# Changing a nanobody one residue at a time against an archaeal thioredoxin family protein

The target is a thioredoxin family protein from Euryarchaeota; the sequence shown may be one domain of it.

Target sequence: MEVYHFHRTQQCYSCRTVGAYAEETVKTYFAPELESGRVVFGHINIEEPENKALVDQYEPTGSSLWIGVYDKDGFHKEENVNVWYKIGDKEAYLAYLKEVVDKRLAGDLS

Starting nanobody, the first template: QVQLVESGGGSVQAGGSLRLSCAASGYTSSNYVMGWFRQAPGKEREGVAALRTGVGYTYYADSVKGRFTVSLDNAKNTVYLQMNSLKPEDTALYYCAATRFLYGGILKPEGFDYWGQGTQVTVSA

Co-folded model of the target and the binder:
């Protein structure tokens, strides 16, 4: 599965925070999955031409957090907008995203 | 532990071709990013091409589009860089790299965790 923080070249505090907390969630709670390659994480500048194919695949419109899952039915992408409501509470953000990633790793897309 | 071994470098005249290989070991999943980077003397390391192994998408620097092709042999866990229509400006030490983290872009070296030793490519005028 993939977890991407899409951003522009200029980032406000909220955009940087969404990305920083997502990175910390993945590194803290999914270190084995990162090592095995089961999870890929990245900060992706949507304005860089080299990122065009990845940006076209996810179709982000701006600063956003996305999860991509590949299964027997193909590629499933989802934007997680709820993280924006949690940028003021790091513990809540990390706990929330950990639960979402746990579900997706288990094959639960709900 | 991820290990990367490059091969296939050498000397060639302008307009010639070379094929670089990167044998990867230590990965337990097919869903990672493999990249080719290069560094000429006195210059910073720059991204050349990348491939997402799980889905097969490829990415190229503008300077090599149409001339270089990155590909994967899953059975051998080996990534190739086919370099055609070589120019003297392509002279550099070429590195294979791998990551599960990206910082800013898929061709940004800062995001790559594992690096090979490098293989020299020299293109004569």
């Amino acid at each position: 599965m993939e977890v991407y923080h899409f951003h522009r070249t200029q980032q406000c505090y909220s955009c940087r925070t969404v990305g920083a907390y997502a990175e910390e969630t993945v590194k803290t709670y999914f270190a084995p999955e990162l090592e095995s390659g089961r999870v890929v994480f990245g900060h992706i500048n949507i304005e860089e031409p080299e990122n065009k194919a990845l940006v076209d695949q996810y179709e982000p419109t701006g600063s956003s957090l996305w999860i991509g899952v590949y299964d027997k039915d193909g590629f499933h992408k989802e934007e997680n907008v709820n993280v924006w409501y949690k940028i003021g509470d790091k513990e809540a953000y990390l706990a929330y995203l950990k639960e979402v990633v746990d579900k997706r790793l288990a094959g639960d897309l709900s | 532990q991820v290990q990367l071994v490059e091969s296939g470098g050498g000397s060639v005249q302008a307009g010639g071709s070379l094929r670089l290989s990167c044998a990867a070991s230590g990965y337990t999943s097919s869903n990672y990013v493999m990249g080719w980077f290069r560094q000429a003397p006195g210059k910073e390391r720059e991204g050349v091409a990348a491939l997402r192994t799980g889905v097969g998408y490829t990415y190229y620097a503008d300077s090599v589009k149409g001339r270089f092709t990155v590909s994967l042999d899953n059975a051998k866990n080996t990534v190739y860089l086919q370099m055609n229509s070589l120019k003297p400006e392509d002279t550099a030490l070429y590195y294979c790299a791998a990551t599960r983290f990206l910082y800013g872009g898929i061709l940004k070296p800062e995001g790559f965790d594992y690096w090979g030793q490098g293989t020299q490519v020299t293109v004569s005028a």

All structures and outcomes here were computed, not measured, so real binding could turn out differently.

## 1. L102R

This change put arginine in place of the binder's Leu102, in CDR3. The variant was inferior to the template by the score, so Leu102 stayed. In the template, the backbone of Leu102 hydrogen-bonded with the backbones of the target's Phe41 and His43, on a strand, while its side chain packed against the target's Ile44. With Arg102, the model gave no binding position reliable enough to read contacts from. A likely reason is that a long, charged side chain is a poor replacement for a greasy one beside isoleucine.

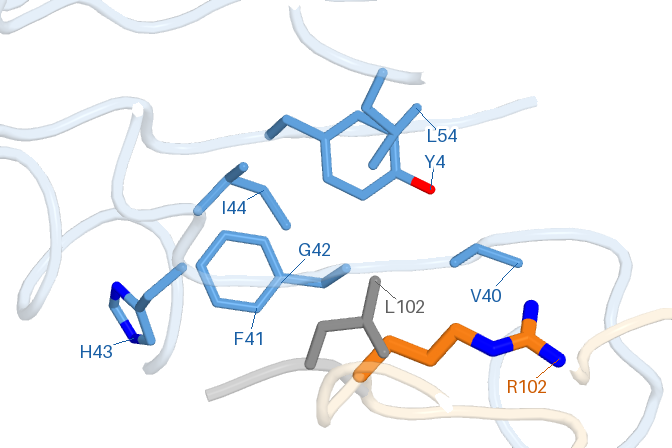
Close-up of L102R, with the old side chain in gray, the new one in orange and the target's residues, including Phe41, His43 and Ile44, in blue. Only one of the repeated predictions is pictured each time, with dashes for its possible hydrogen bonds; the text goes by what most predictions agree on, which may be fewer bonds.

## 2. N31H

Here the binder's Asn31, in CDR1, became histidine. Predicted binding was weaker than the template's, and asparagine was kept. Asn31 had made only slight contact with the target's Met1, Glu2, Gly37 and Val40. His31 came without a trustworthy pose, so its own contacts are unknown. Such light contacts don't explain the loss. Histidine is bulkier than asparagine, which may have mattered, but that is a guess.

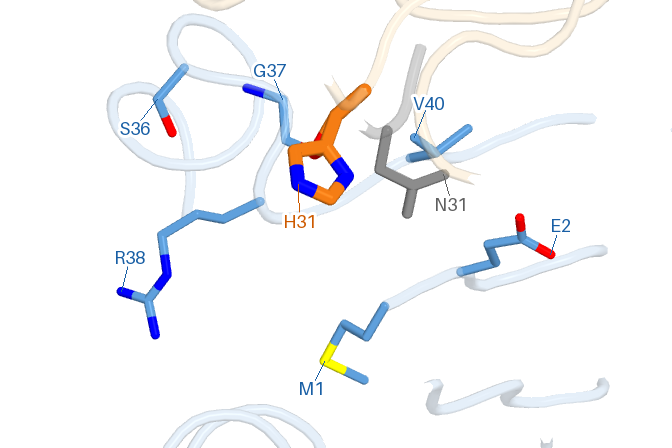
Close-up of N31H, with the target's Met1, Glu2, Gly37 and Val40 among the residues drawn.

## 3. R100E

The binder's Arg100, in CDR3, was replaced by glutamate. By the score the variant was inferior, and the template did not change. Arg100 had been one of the busiest residues in the interface. Its side chain formed a salt bridge with the target's Glu35 and a hydrogen bond to the backbone of Leu34, and it packed on Leu34, Glu35, Gly37 and Val40. Its backbone also paired with that of Phe41. No dependable pose was found for Glu100. The charge reversal is the probable culprit, since glutamate would be expected to repel the target's Glu35 where arginine attracted it.

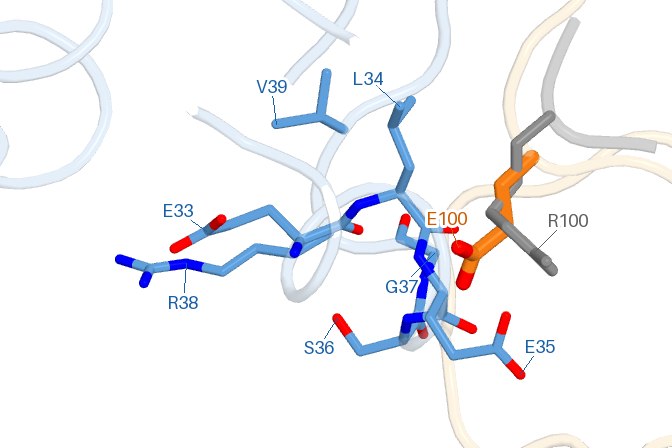
Close-up of R100E, the variant laid onto the template's pose, with the target's Leu34, Glu35 and Gly37 among the residues drawn.

## 4. Y59D

In this trial aspartate took the place of the binder's Tyr59, in CDR2. The template kept its tyrosine, because the variant's predicted binding was weaker. Tyr59 had packed on the target's Ala53 and Leu54, two nonpolar residues in a helix. The model could not place the Asp59 variant with confidence. Aspartate is small and negatively charged, so it probably could not replace the contact that a large aromatic ring makes with nonpolar neighbors.

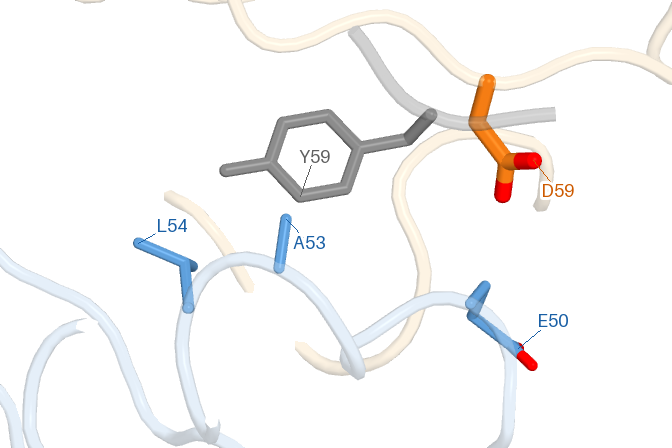
Close-up of Y59D, with the target's Glu50, Ala53 and Leu54 drawn.

## 5. S29L

The binder's Ser29, in CDR1, was changed to leucine. This was inferior to the template by the score, and Ser29 remained. The serine's backbone had hydrogen-bonded with the backbone of the target's Ser36, and the residue also rested against Gly37. No clear binding position emerged for the leucine variant. Leucine still has a backbone able to form that bond, so the old contacts alone do not account for the result. One possibility is that a greasy side chain suits this spot poorly.

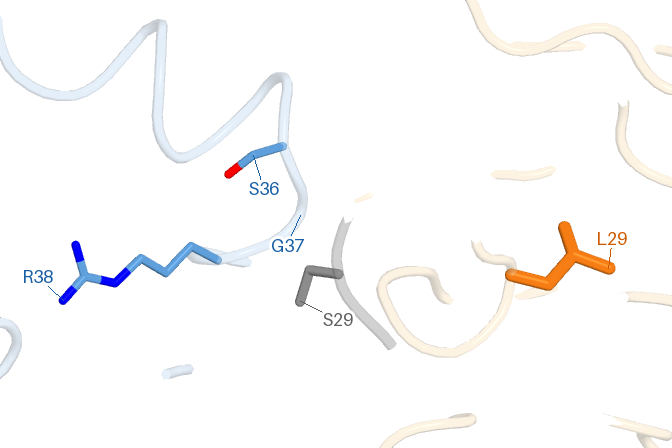
Close-up of S29L, the variant laid onto the template's pose, with the target's Ser36, Gly37 and Arg38 drawn.

## 6. I106E

Glutamate replaced the binder's Ile106, in CDR3. Predicted binding was weaker, so the template was left as it was. Ile106 had touched the target through its backbone, which hydrogen-bonded to Asn51. The isoleucine side chain had no listed contact of its own. The pose for Glu106 was too uncertain to interpret. Because the next binder residue, Leu107, sat against the target's Glu50, the added negative charge may have been unwelcome so close to another one.

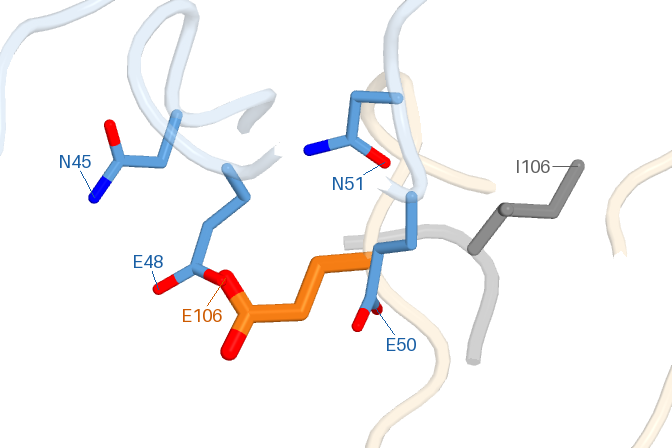
Close-up of I106E, the variant laid onto the template's pose, with the target's Asn45, Glu48, Glu50 and Asn51 drawn.

## 7. L107F

This change turned the binder's Leu107, in CDR3, into phenylalanine. The variant scored as inferior, and leucine was retained. Leu107 had packed on the target's Glu50 and hydrogen-bonded to it through its backbone. With Phe107, the model did not commit to a pose. Both side chains are nonpolar, so the larger size of phenylalanine is the more likely problem, though the contacts do not prove it.

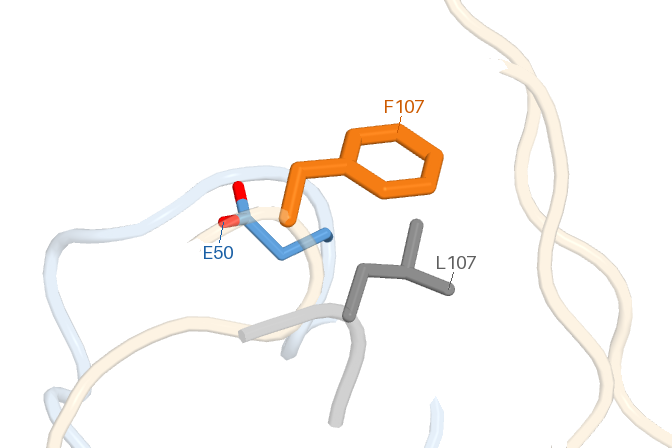
Close-up of L107F, with the target's Glu50 drawn.

## 8. S29Y

The binder's Ser29 was changed again, this time to tyrosine. By the score the variant was roughly level with the template, which therefore stayed the same. Ser29 had its backbone hydrogen bond with the target's Ser36 and its contact with Gly37, whereas Tyr29 held no lasting contact with the target. Why that loss cost so little is not clear from the contacts. Tyrosine is large like leucine but carries a polar hydroxyl, which may be why it was better tolerated here than S29L.

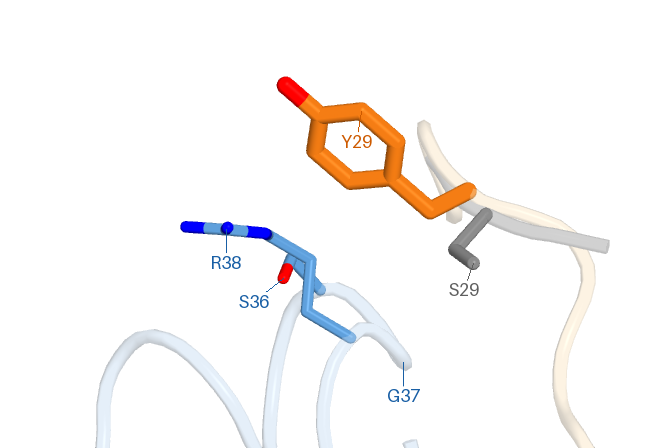
Close-up of S29Y, with the target's Ser36, Gly37 and Arg38 drawn.

## 9. G54N

Asparagine replaced the binder's Gly54, in CDR2. The variant was superior by the score and became the new template. Gly54 had no lasting contact with the target, while Asn54 hydrogen-bonded to the target's Glu2. Two contacts also appeared elsewhere: the side chain of the binder's Asn31 hydrogen-bonded to the backbone of Gly37, and the binder's Lys108 formed a salt bridge with Glu50. A plausible reason for the gain is that asparagine offers a polar side chain to an acidic residue, where glycine offers none.

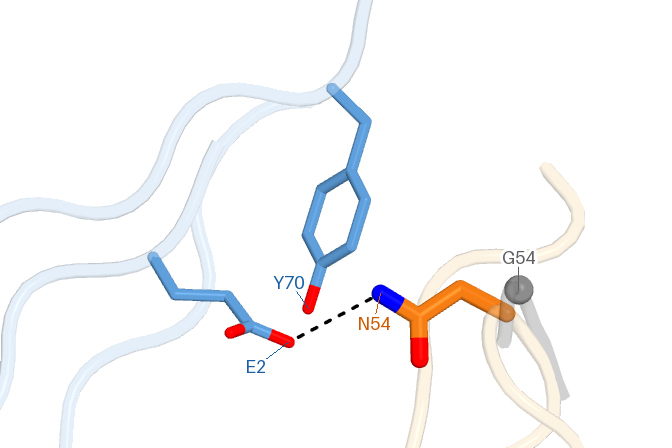
Close-up of G54N, with the target's Glu2 and Tyr70 drawn.

## 10. Y57I

The binder's Tyr57, in CDR2, became isoleucine. Predicted binding was stronger than the template's, so this change was carried forward alongside G54N. The contacts do not show why. Tyr57 had packed on the target's Gln57, but Ile57 only grazed Ala53 and Gln57, and the backbone hydrogen bond from the binder's Leu107 to Glu50 disappeared. On paper the interface had lost contacts. Perhaps the smaller nonpolar side chain was simply easier to accommodate, but nothing in the model confirms it.

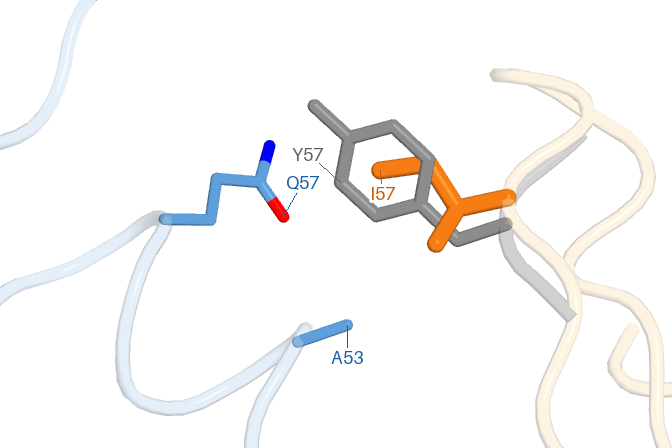
Close-up of Y57I, with the target's Ala53 and Gln57 drawn.

## 11. L102I

Isoleucine was placed at the binder's position 102, in CDR3. The variant was inferior by the score, and Leu102 stayed in the template. Ile102 kept every contact of the leucine: the backbone pairing with the target's Phe41 and His43, and the packing on Ile44. Nearby, the backbones of the binder's Ile106 and Leu107 gained hydrogen bonds to Glu50, while Arg100 lost its packing on Val40 and Phe101 its packing on Glu23. Leucine and isoleucine are equally greasy and of equal size, so side-chain shape is the remaining suspect.

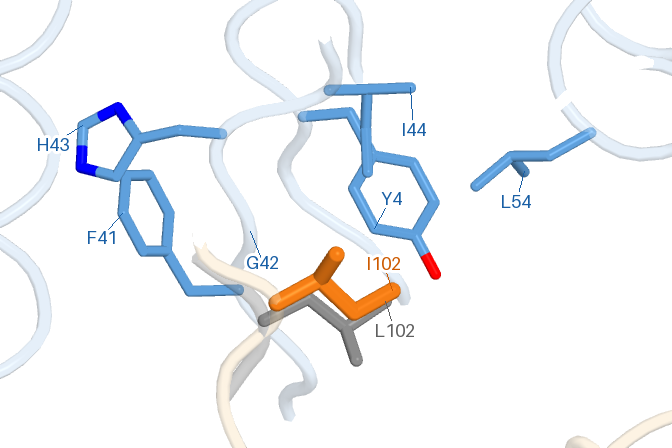
Close-up of L102I, with the target's Phe41, His43 and Ile44 among the residues drawn.

## 12. N31I

The binder's Asn31, in CDR1, was replaced by isoleucine. The variant was far inferior to the template by the score, and asparagine was kept. By this stage the side chain of Asn31 was hydrogen-bonding to the backbone of the target's Gly37. For Ile31 the model offered no pose worth reading. Isoleucine's side chain cannot hydrogen-bond, which probably contributed. That cannot be the whole story at this position, because histidine can form such bonds and N31H was inferior too.

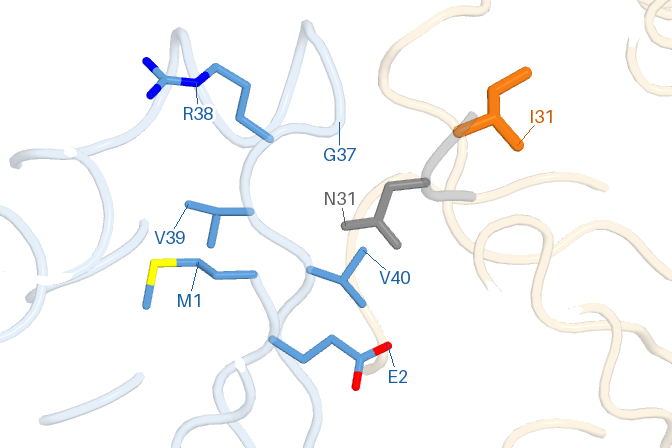
Close-up of N31I, the variant laid onto the template's pose, with the target's Glu2, Gly37 and Val40 among the residues drawn.

## 13. G104T

Threonine took the place of the binder's Gly104, in CDR3. Predicted binding was much weaker, and the template kept its glycine. Gly104 worked entirely through its backbone, which paired with the backbones of the target's His43 and Asn45 and also hydrogen-bonded to Asn51. Thr104 left the model without a convincing pose. The likely explanation is bulk, as threonine adds a side chain where glycine has none, at a point where the two chains run close together.

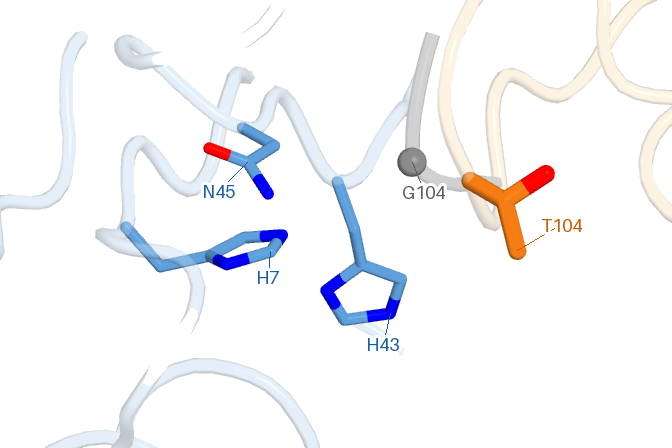
Close-up of G104T, with the target's His7, His43 and Asn45 drawn.

## 14. F101L

The binder's Phe101, in CDR3, was changed to leucine. The variant was superior by the score and became the template, now carrying G54N, Y57I and F101L. Phe101 had packed on the target's Glu23, Lys27 and Phe41. Leu101 kept Lys27 and Phe41, and exchanged Glu23 for Leu34. The backbone hydrogen bond from the binder's Leu107 to Glu50 also returned. Trading contact with a charged residue for contact with a nonpolar one suits a greasy side chain, which may explain part of the gain.

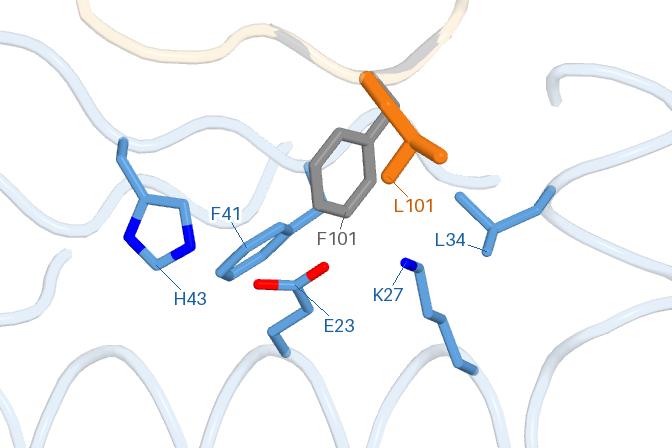
Close-up of F101L, with the target's Glu23, Lys27, Leu34 and Phe41 among the residues drawn.

## 15. L102I

The change from leucine to isoleucine at the binder's position 102 was repeated, now beside Leu101. Again the variant was inferior by the score, and Leu102 was retained. Its listed contacts matched the leucine's exactly: backbone pairing with the target's Phe41 and His43, and packing on Ile44. The contacts therefore do not explain the result. As before, the different branching of the side chain is the most that can be suggested.

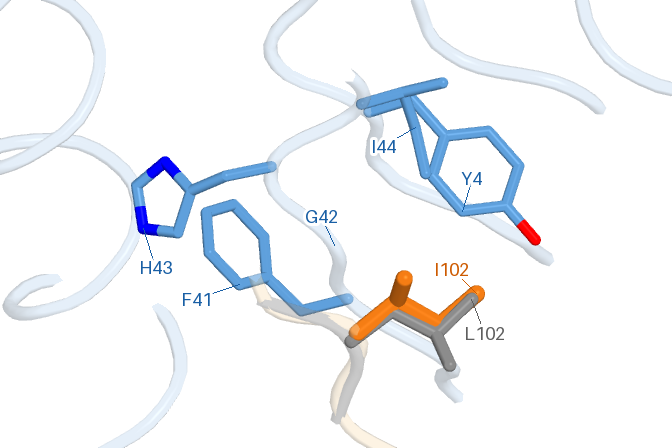
Close-up of L102I in the newer template, with the target's Phe41, His43 and Ile44 among the residues drawn.

## 16. R100F

Phenylalanine replaced the binder's Arg100, in CDR3. The variant was far inferior by the score, and the template kept its arginine. Arg100 was still hydrogen-bonding through its side chain to the backbone of the target's Leu34, packing on Glu35, Gly37 and Val40, and pairing through its backbone with Phe41. No reliable pose was obtained for Phe100. Phenylalanine has neither a positive charge to set against Glu35 nor a side chain that can hydrogen-bond, which fits the poor result of R100E as well.

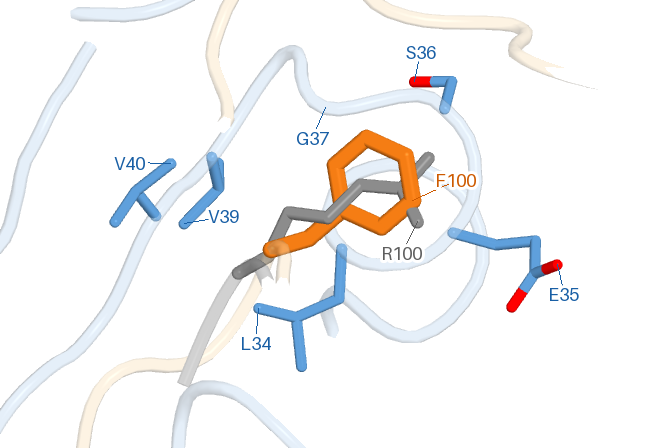
Close-up of R100F, the variant laid onto the template's pose, with the target's Leu34, Glu35, Gly37 and Val40 among the residues drawn.

## The best design

The overall best was the template from trial 14, with G54N, Y57I and F101L. It was far superior to the starting nanobody by the score, although the model was only moderately confident in its interface.

Final sequence: QVQLVESGGGSVQAGGSLRLSCAASGYTSSNYVMGWFRQAPGKEREGVAALRTNVGITYYADSVKGRFTVSLDNAKNTVYLQMNSLKPEDTALYYCAATRLLYGGILKPEGFDYWGQGTQVTVSA

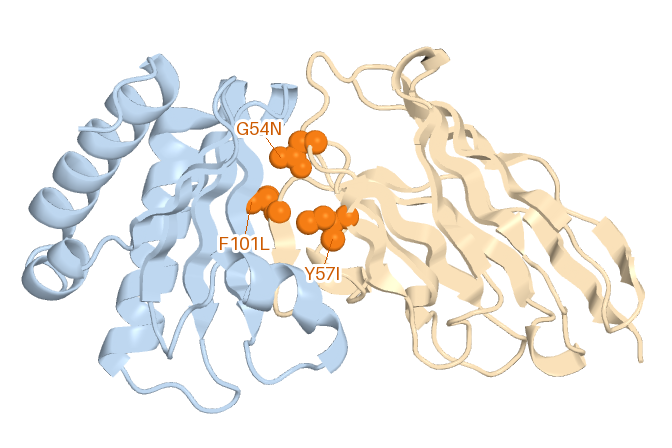
The whole final complex, with the target in pale blue, the binder in pale orange and the side chains that differ from the start as orange spheres.

## What this target wants from a binder

The predictions favor a CDR3 that pairs its backbone with the target's strand from Phe41 to Asn45. Within it, position 100 called for arginine, facing Glu35 and the backbone of Leu34; both a negative and an aromatic replacement did badly. Position 101 favored leucine over phenylalanine. Position 102 favored leucine over arginine and even over isoleucine, for reasons the contacts don't reveal. Position 104 favored glycine, and threonine was costly there.

Near the target's Glu50, leucine was preferred to phenylalanine at position 107, and isoleucine to glutamate at 106. Lys108 forms salt bridges with Glu48 and Glu50 in the final model, though no change tested it.

In CDR2, the predictions favor a polar asparagine at 54, near Glu2, an aromatic tyrosine rather than aspartate at 59, against Ala53 and Leu54, and isoleucine over tyrosine at 57. Arg52, also untested, forms a salt bridge with Glu2. In CDR1, asparagine was the best of three residues at position 31, while position 29 accepted serine or tyrosine but not leucine.

The main things to avoid, by these predictions, are added negative charge close to the target's glutamates, bulk at Gly104, and the loss of Arg100.